Engineer: The target is a response regulator receiver domain-containing protein from Chitinophaga: MKHTILHADDDTMFSRMVKLVLEQGGFEVHNAYDGESAWMLFNKMSFDSCLLDIRMPGLNGIDLGERIRNADKEVPIIYLSGEDPVLVEKEVFGRGGGNGYVSKSFRMKDLKTLLNKHLDIHQKQFKKWI

The starting minibinder is: SKKATLLGYLNILLTVLEMKDYIPSKEEIEEYEKIVEILKKRLPKYIKNIESNEEAIDVMKKRLKEAKKAN

Predicted complex (target, then binder):
Amino acid sequence: MKHTILHADDDTMFSRMVKLVLEQGGFEVHNAYDGESAWMLFNKMSFDSCLLDIRMPGLNGIDLGERIRNADKEVPIIYLSGEDPVLVEKEVFGRGGGNGYVSKSFRMKDLKTLLNKHLDIHQKQFKKWI
Amino acid sequence: SKKATLLGYLNILLTVLEMKDYIPSKEEIEEYEKIVEILKKRLPKYIKNIESNEEAIDVMKKRLKEAKKAN
Repeated sequence: MKHTILHADDDTMFSRMVKLVLEQGGFEVHNAYDGESAWMLFNKMSFDSCLLDIRMPGLNGIDLGERIRNADKEVPIIYLSGEDPVLVEKEVFGRGGGNGYVSKSFRMKDLKTLLNKHLDIHQKQFKKWI
Repeated sequence: SKKATLLGYLNILLTVLEMKDYIPSKEEIEEYEKIVEILKKRLPKYIKNIESNEEAIDVMKKRLKEAKKAN
């Protein structure tokens, strides 16, 4: 069973490359290129985790994370952003409901490792409640 | 930051072009070449280790040239 990721980022080229790399790593990635489209896709499908950019037109990533967290208290939300983490950390882990933050400067192997770590934690918590 | 975004493009494109059994389409090659030109022009502004950046860009150009021959 492949782990399914919602990736919300308005940078279409970056998103396509992230999808290529993660899918070669065994993930199933669904890209949305703005916050409202990502929100609609989140409600239409089931995702094992969310990978959110912060700066998107309209509904930004923090607003999107808030909506997702209000709808699903357990799904891992990881922010992948070019922002300075010091400047956004409070919103990411507060209103944004985030479980992790990854700088866009990260090596892609490190992103795969982090995604697997958060999925593993989520699956253990989910199984404990069932 | 603009530096983190440019490093993101550098890292992800290097990763894509080093993927096994991936041969980008002609359209993808054109898009990747535009990214390489952006990196070449903008990345030195934010990174002082010019030799490391030039090496990474040269790898990208080599891989794109190889991909053109495969198409």

Analyst: Every structure and outcome here comes from computational prediction, not from an assay.

Engineer: Binder Glu55, in helix 3, has no lasting target contact. Any binding benefit from E55K?

Analyst: None, it's a predicted liability, so the start remains the reference. Lys55 makes no contact either, but binder Ser1 and Ala4 shift from target Gly82 to Asp10 and Asp11. Any link to the charge reversal is presumably indirect.

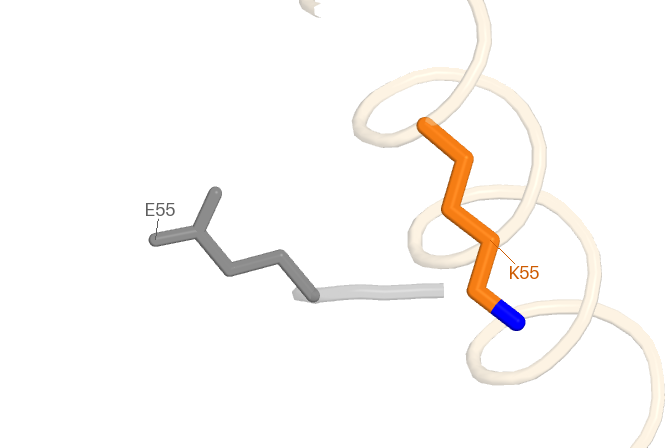
E55K, with the old binder laid onto the new pose, old side chain gray and new orange; target residues, otherwise blue, are too distant to appear. Only one of the repeated predictions is pictured each time, with dashes for its possible hydrogen bonds; a bond that most other predictions lack is treated as absent in the text.

Engineer: Binder Leu7 rests on target Ser105, and Tyr32 on target Met13 and Met17. Is the effect of L7F plus Y32F positive, negative or null?

Analyst: Strongly negative, as predicted. Phe7 keeps its contact, but Phe32 loses Met13, and binder Val16 leaves Met17. Either added bulk or the missing hydroxyl could disturb the fit.

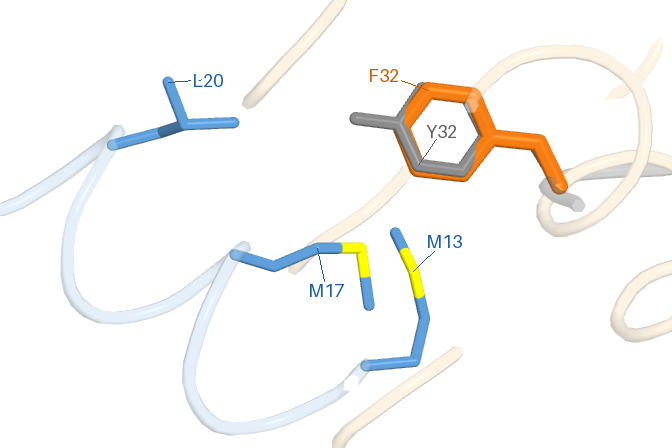
Y32F with target Met13, Met17 and Leu20.

Engineer: Binder Leu13 touches target Met17, Met19 covers target Leu20, Val21 and Gln24, and Glu31 meets target Met13 and salt-bridges Arg16. What do L13K, M19Q and E31A do to the interaction?

Analyst: They loosen it greatly in the model, leaving no reliable pose. Making hydrophobic contacts polar while removing a salt bridge is the likely cause.

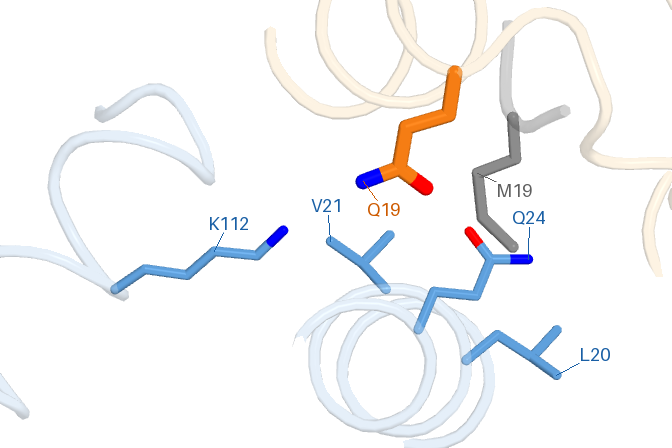
M19Q with target Leu20, Val21, Gln24 and Lys112.

Engineer: In binder helix 1, Ile12 sits against target Phe14, Met17, Val18, Val21 and Met108, and Thr15 shares Val21 and Met108. Binder Lys68 is off the interface. Do I12V, T15S and K68E reduce the hold?

Analyst: No, the predicted hold becomes firmer, and this is the new reference. Val12 releases Val21, which binder Val16 picks up. Ser15 keeps its partners, and binder Tyr9 gains Phe14. Smaller side chains may seat the helix better, though no edit is isolated.

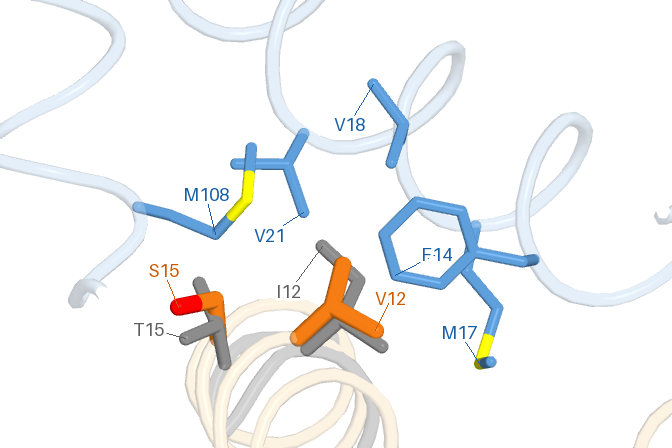
I12V and T15S with target Phe14, Met17, Val18, Val21 and Met108.

Engineer: Binder Asn11 hydrogen-bonds to target Ser105's backbone, Leu13 touches target Met17, and Met19 meets target Leu20 and Gln24. Would dropping the candidate with N11Q, L13V and M19Y mean missing a better binder?

Analyst: No, drop it; predicted binding declines sharply. Its placement is uncertain. A longer amide might miss the backbone, and valine or tyrosine might fit the hydrophobic surface poorly.

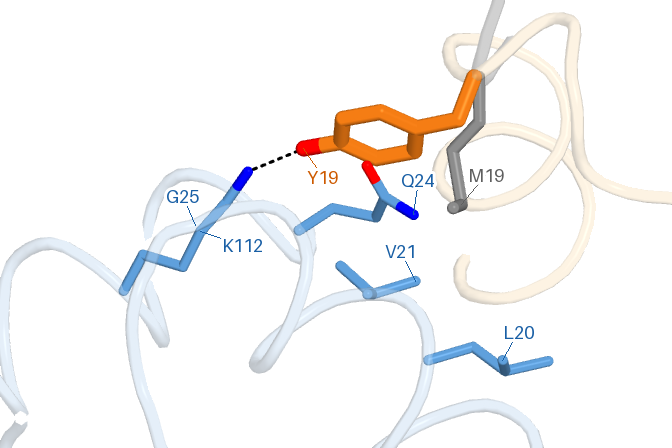
M19Y with target Leu20, Val21, Gln24, Gly25 and Lys112.

Engineer: Binder Thr5, in helix 1, grazes target Gly82 and Lys104. Any benefit from T5I?

Analyst: None, it's a large predicted liability. Ile5 only brushes Gly82, and binder Val16 loses target Val21. These small changes hardly explain the size of the drop.

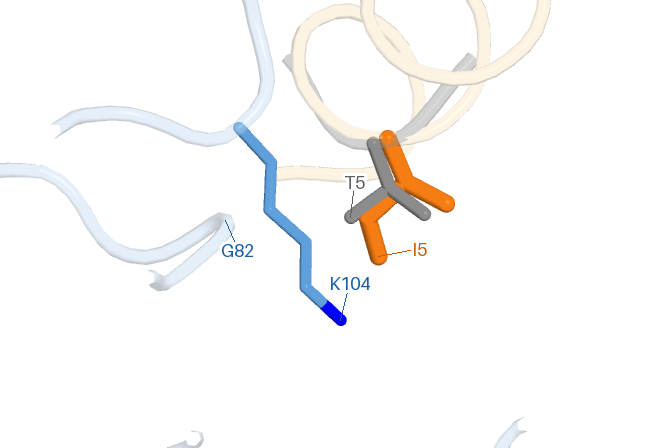
T5I with target Gly82 and Lys104.

Engineer: Binder Ala4 touches target Gly82 and shares a backbone hydrogen bond with Ser105. In helix 2, Glu31 pairs with target Arg16, and Ile35 covers target Met13 and Met17. Are A4G, E31D and I35T together positive, negative or null for affinity?

Analyst: Very negative, by prediction. No dependable pose emerges. Glycine may destabilize the helix, aspartate shortens the acid's reach, and threonine offers the methionines less hydrophobic surface.

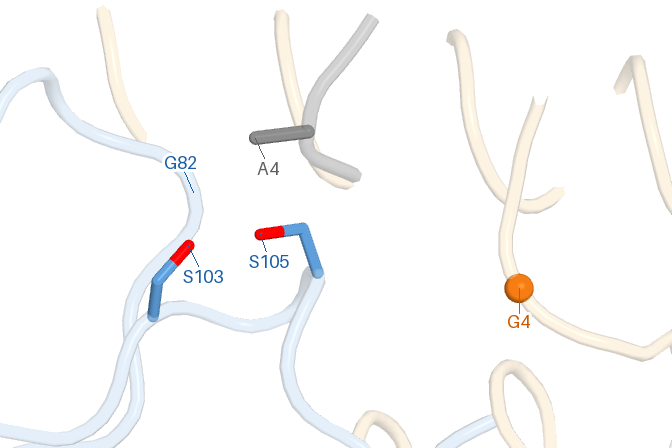
A4G laid onto the reference's pose, with target Gly82, Ser103 and Ser105.

Engineer: Binder Leu7 meets target Ser105, Glu28 has no regular partner, and Glu31 engages target Met13 and Arg16. Say what L7F, E28Q and E31F do to the interaction.

Analyst: They loosen the modelled interaction severely, and the binder's position is unresolved. Phe31 cannot form the salt bridge, and both candidates with L7F so far fare badly, so either edit could contribute.

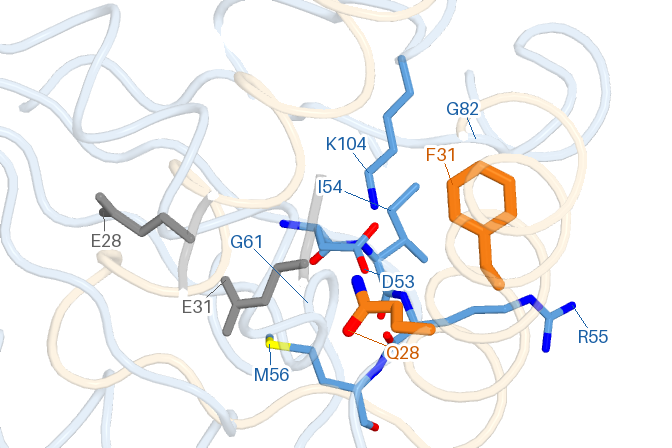
E31F and E28Q laid onto the reference's pose, with target residues including Asp53, Arg55, Gly82 and Lys104.

Engineer: Binder Thr5 skims target Gly82 and Lys104, while Asn53, in binder helix 3, lacks a steady contact. Does T5I with N53E reduce the hold?

Analyst: No, the computed hold is firmer, and both edits join the reference. Ile5 skims the same residues, and Glu53 finds no partner. Since T5I alone fares badly, N53E makes the difference in this pairing, perhaps through longer-range electrostatics.

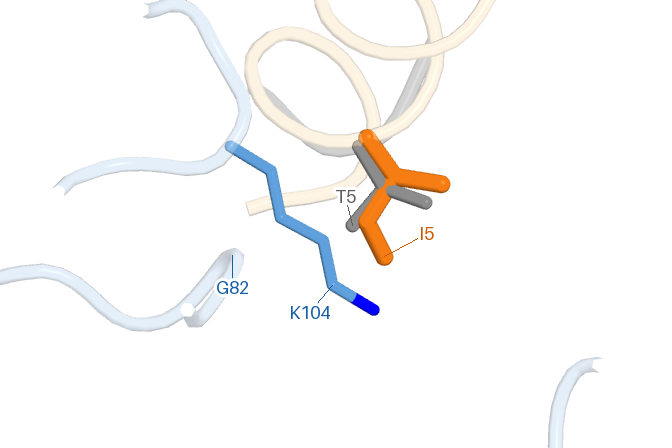
T5I beside target Gly82 and Lys104.

Engineer: Binder Asn11 bonds to target Ser105 and touches Arg107. Leu13 and Val16 share target Met17, with Val16 also on target Val21. If I skip N11D, L13I and V16T, do I miss a better binder?

Analyst: No, expected binding falls steeply, with no trustworthy pose. Aspartate loses the amide's hydrogen-bond donor, isoleucine reshapes a contact, and threonine brings polarity to a hydrophobic patch. Any of these could matter.

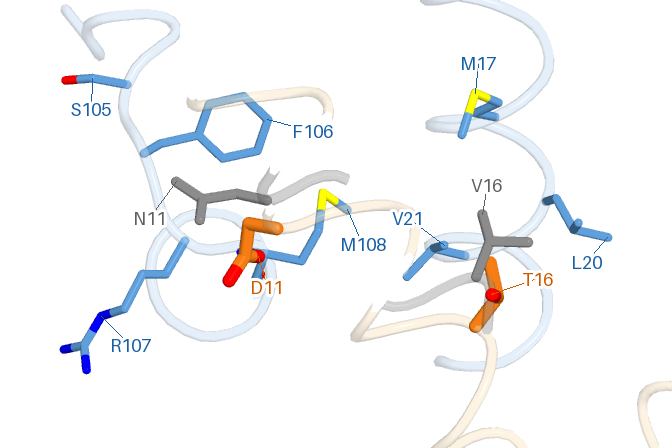
N11D and V16T with target residues including Met17, Val21, Ser105 and Arg107.

Engineer: Binder Lys40, in helix 2, makes no sustained target contact. Any benefit from K40E?

Analyst: Yes, a predicted benefit, so the reference takes it. Glu40 also stays off the interface, while target Met13 trades binder Tyr9 for Tyr32. Added negative charge may suit a site bearing arginines and lysine.

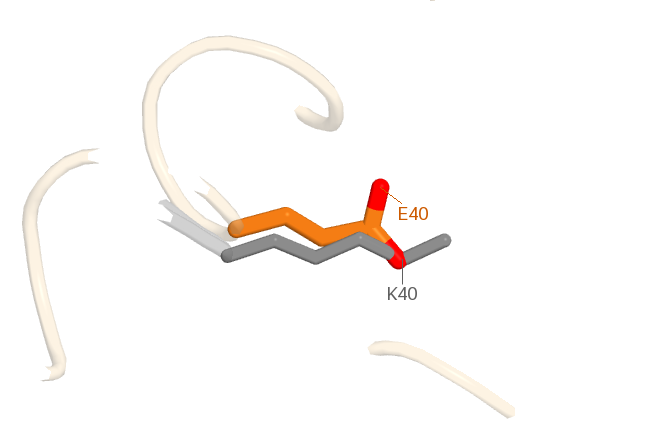
K40E, with no target residue near enough to draw.

Engineer: Binder Ala56 and Arg63, in helix 3, have no stable target partners. Is A56E plus R63K positive, negative or null?

Analyst: Essentially null in the prediction, so the reference stands. Glu56 salt-bridges target Arg107, Lys63 stays free, and binder Asn11 adds hydrogen bonds to target Phe106 and Arg107. These polar contacts may only repay the cost of displacing water.

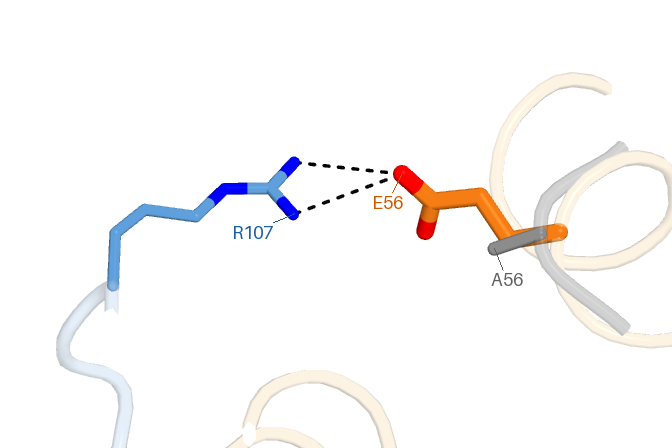
A56E with target Arg107.

Engineer: Binder Val12 nestles among target Phe14, Met17, Val18 and Met108, and loop residue Met19 covers target Leu20, Val21 and Gln24. What do V12I and M19K do?

Analyst: They loosen the predicted interaction. Ile12 regains Val21, Lys19 loses it, and binder Tyr9 leaves Phe14. That fits a preference for valine at binder position 12, but lysine on a hydrophobic surface could equally be responsible.

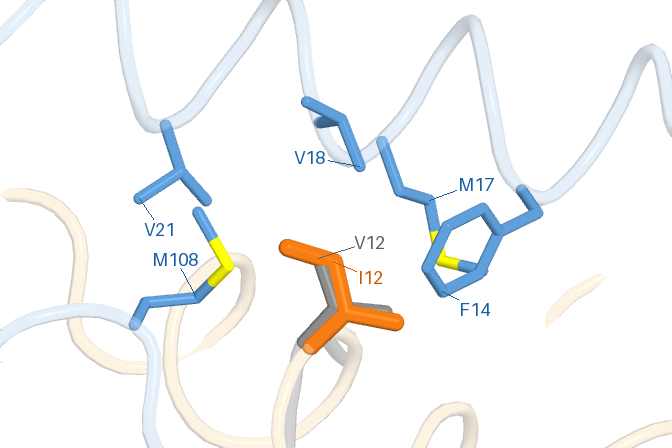
V12I with target Phe14, Met17, Val18, Val21 and Met108.

Engineer: Binder loop residues Asp21 and Ile47, like Ala56, make no persistent target contact. Do D21G, I47V and A56E reduce the hold?

Analyst: Yes, the modelled hold is greatly reduced, and the pose is doubtful. A56E is tolerated alongside R63K, so the loop edits are likelier causes, perhaps by unsettling the binder's fold.

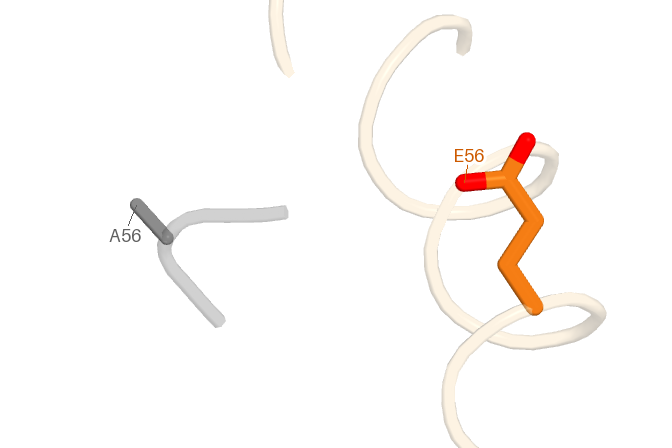
A56E laid onto the reference's pose, with no target residue near enough to draw.

Engineer: Binder Lys65, in helix 3, is off the interface. Would dropping K65E mean missing a better binder?

Analyst: No, it's predicted to bind about the same, and the reference stays. Glu65 gains no contact, so extra negative charge apparently doesn't help everywhere.

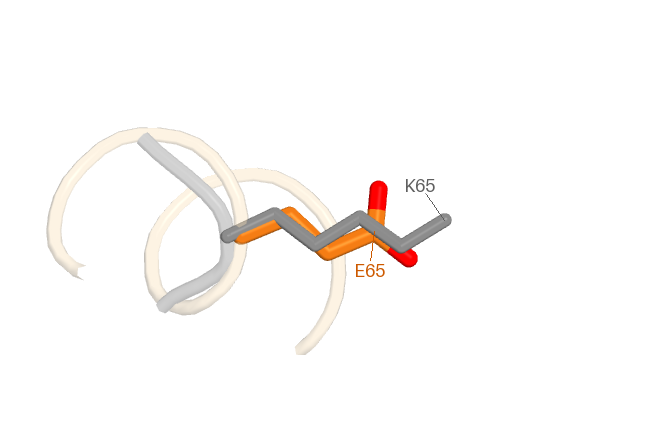
K65E, with no target residue close enough to show.

Engineer: Binder Glu31 touches target Met13 and pairs with Arg16, while Ile35 lies on target Met13 and Met17. Any benefit from E31Y with I35W?

Analyst: None, they're a major predicted liability. Tyr31 keeps Met13 but loses the salt bridge, Trp35 makes no steady contact, and binder Tyr32 leaves Met13. Lost charge pairing and excess bulk are both plausible causes.

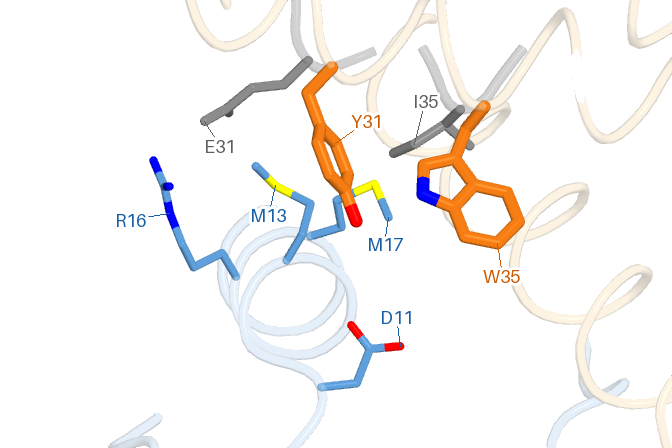
E31Y and I35W with target Asp11, Met13, Arg16 and Met17.

Engineer: Which design is best overall?

Analyst: The one carrying T5I, I12V, T15S, K40E, N53E and K68E, with a confidently modelled interface and far better predicted binding than the start: SKKAILLGYLNVLLSVLEMKDYIPSKEEIEEYEKIVEILEKRLPKYIKNIESEEEAIDVMKKRLKEAEKAN

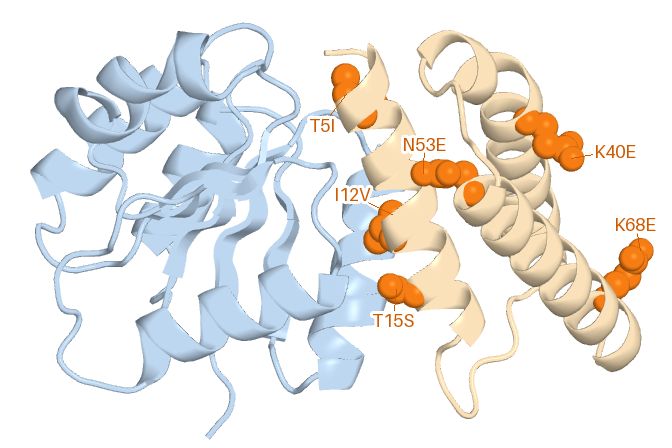
The final complex, target pale blue and binder pale orange, with side chains that differ from the start as orange spheres.

Engineer: What does this target want from a binder?

Analyst: The predictions favor compact packing on the target's hydrophobic face, from Met13 to Val21 plus Met108. On the binder, that means small Val12 and Ser15, hydrophobic Leu13, Val16, Met19 and Ile35, and aromatic Tyr9 and Tyr32. Polar anchors surround them: binder Tyr9 to target Asp11, Asn11's amide to the target Ser105 backbone, and Glu31's acid to target Arg16.

They also favor glutamate at binder position 40 and, alongside Ile5, at 53, and disfavor Lys55 or Ile5 without Glu53. Candidates that replace Glu31, make the hydrophobic contacts polar, or put aromatics at binder positions 7, 19 or 35 all fare worse, though those lessons come from combined edits.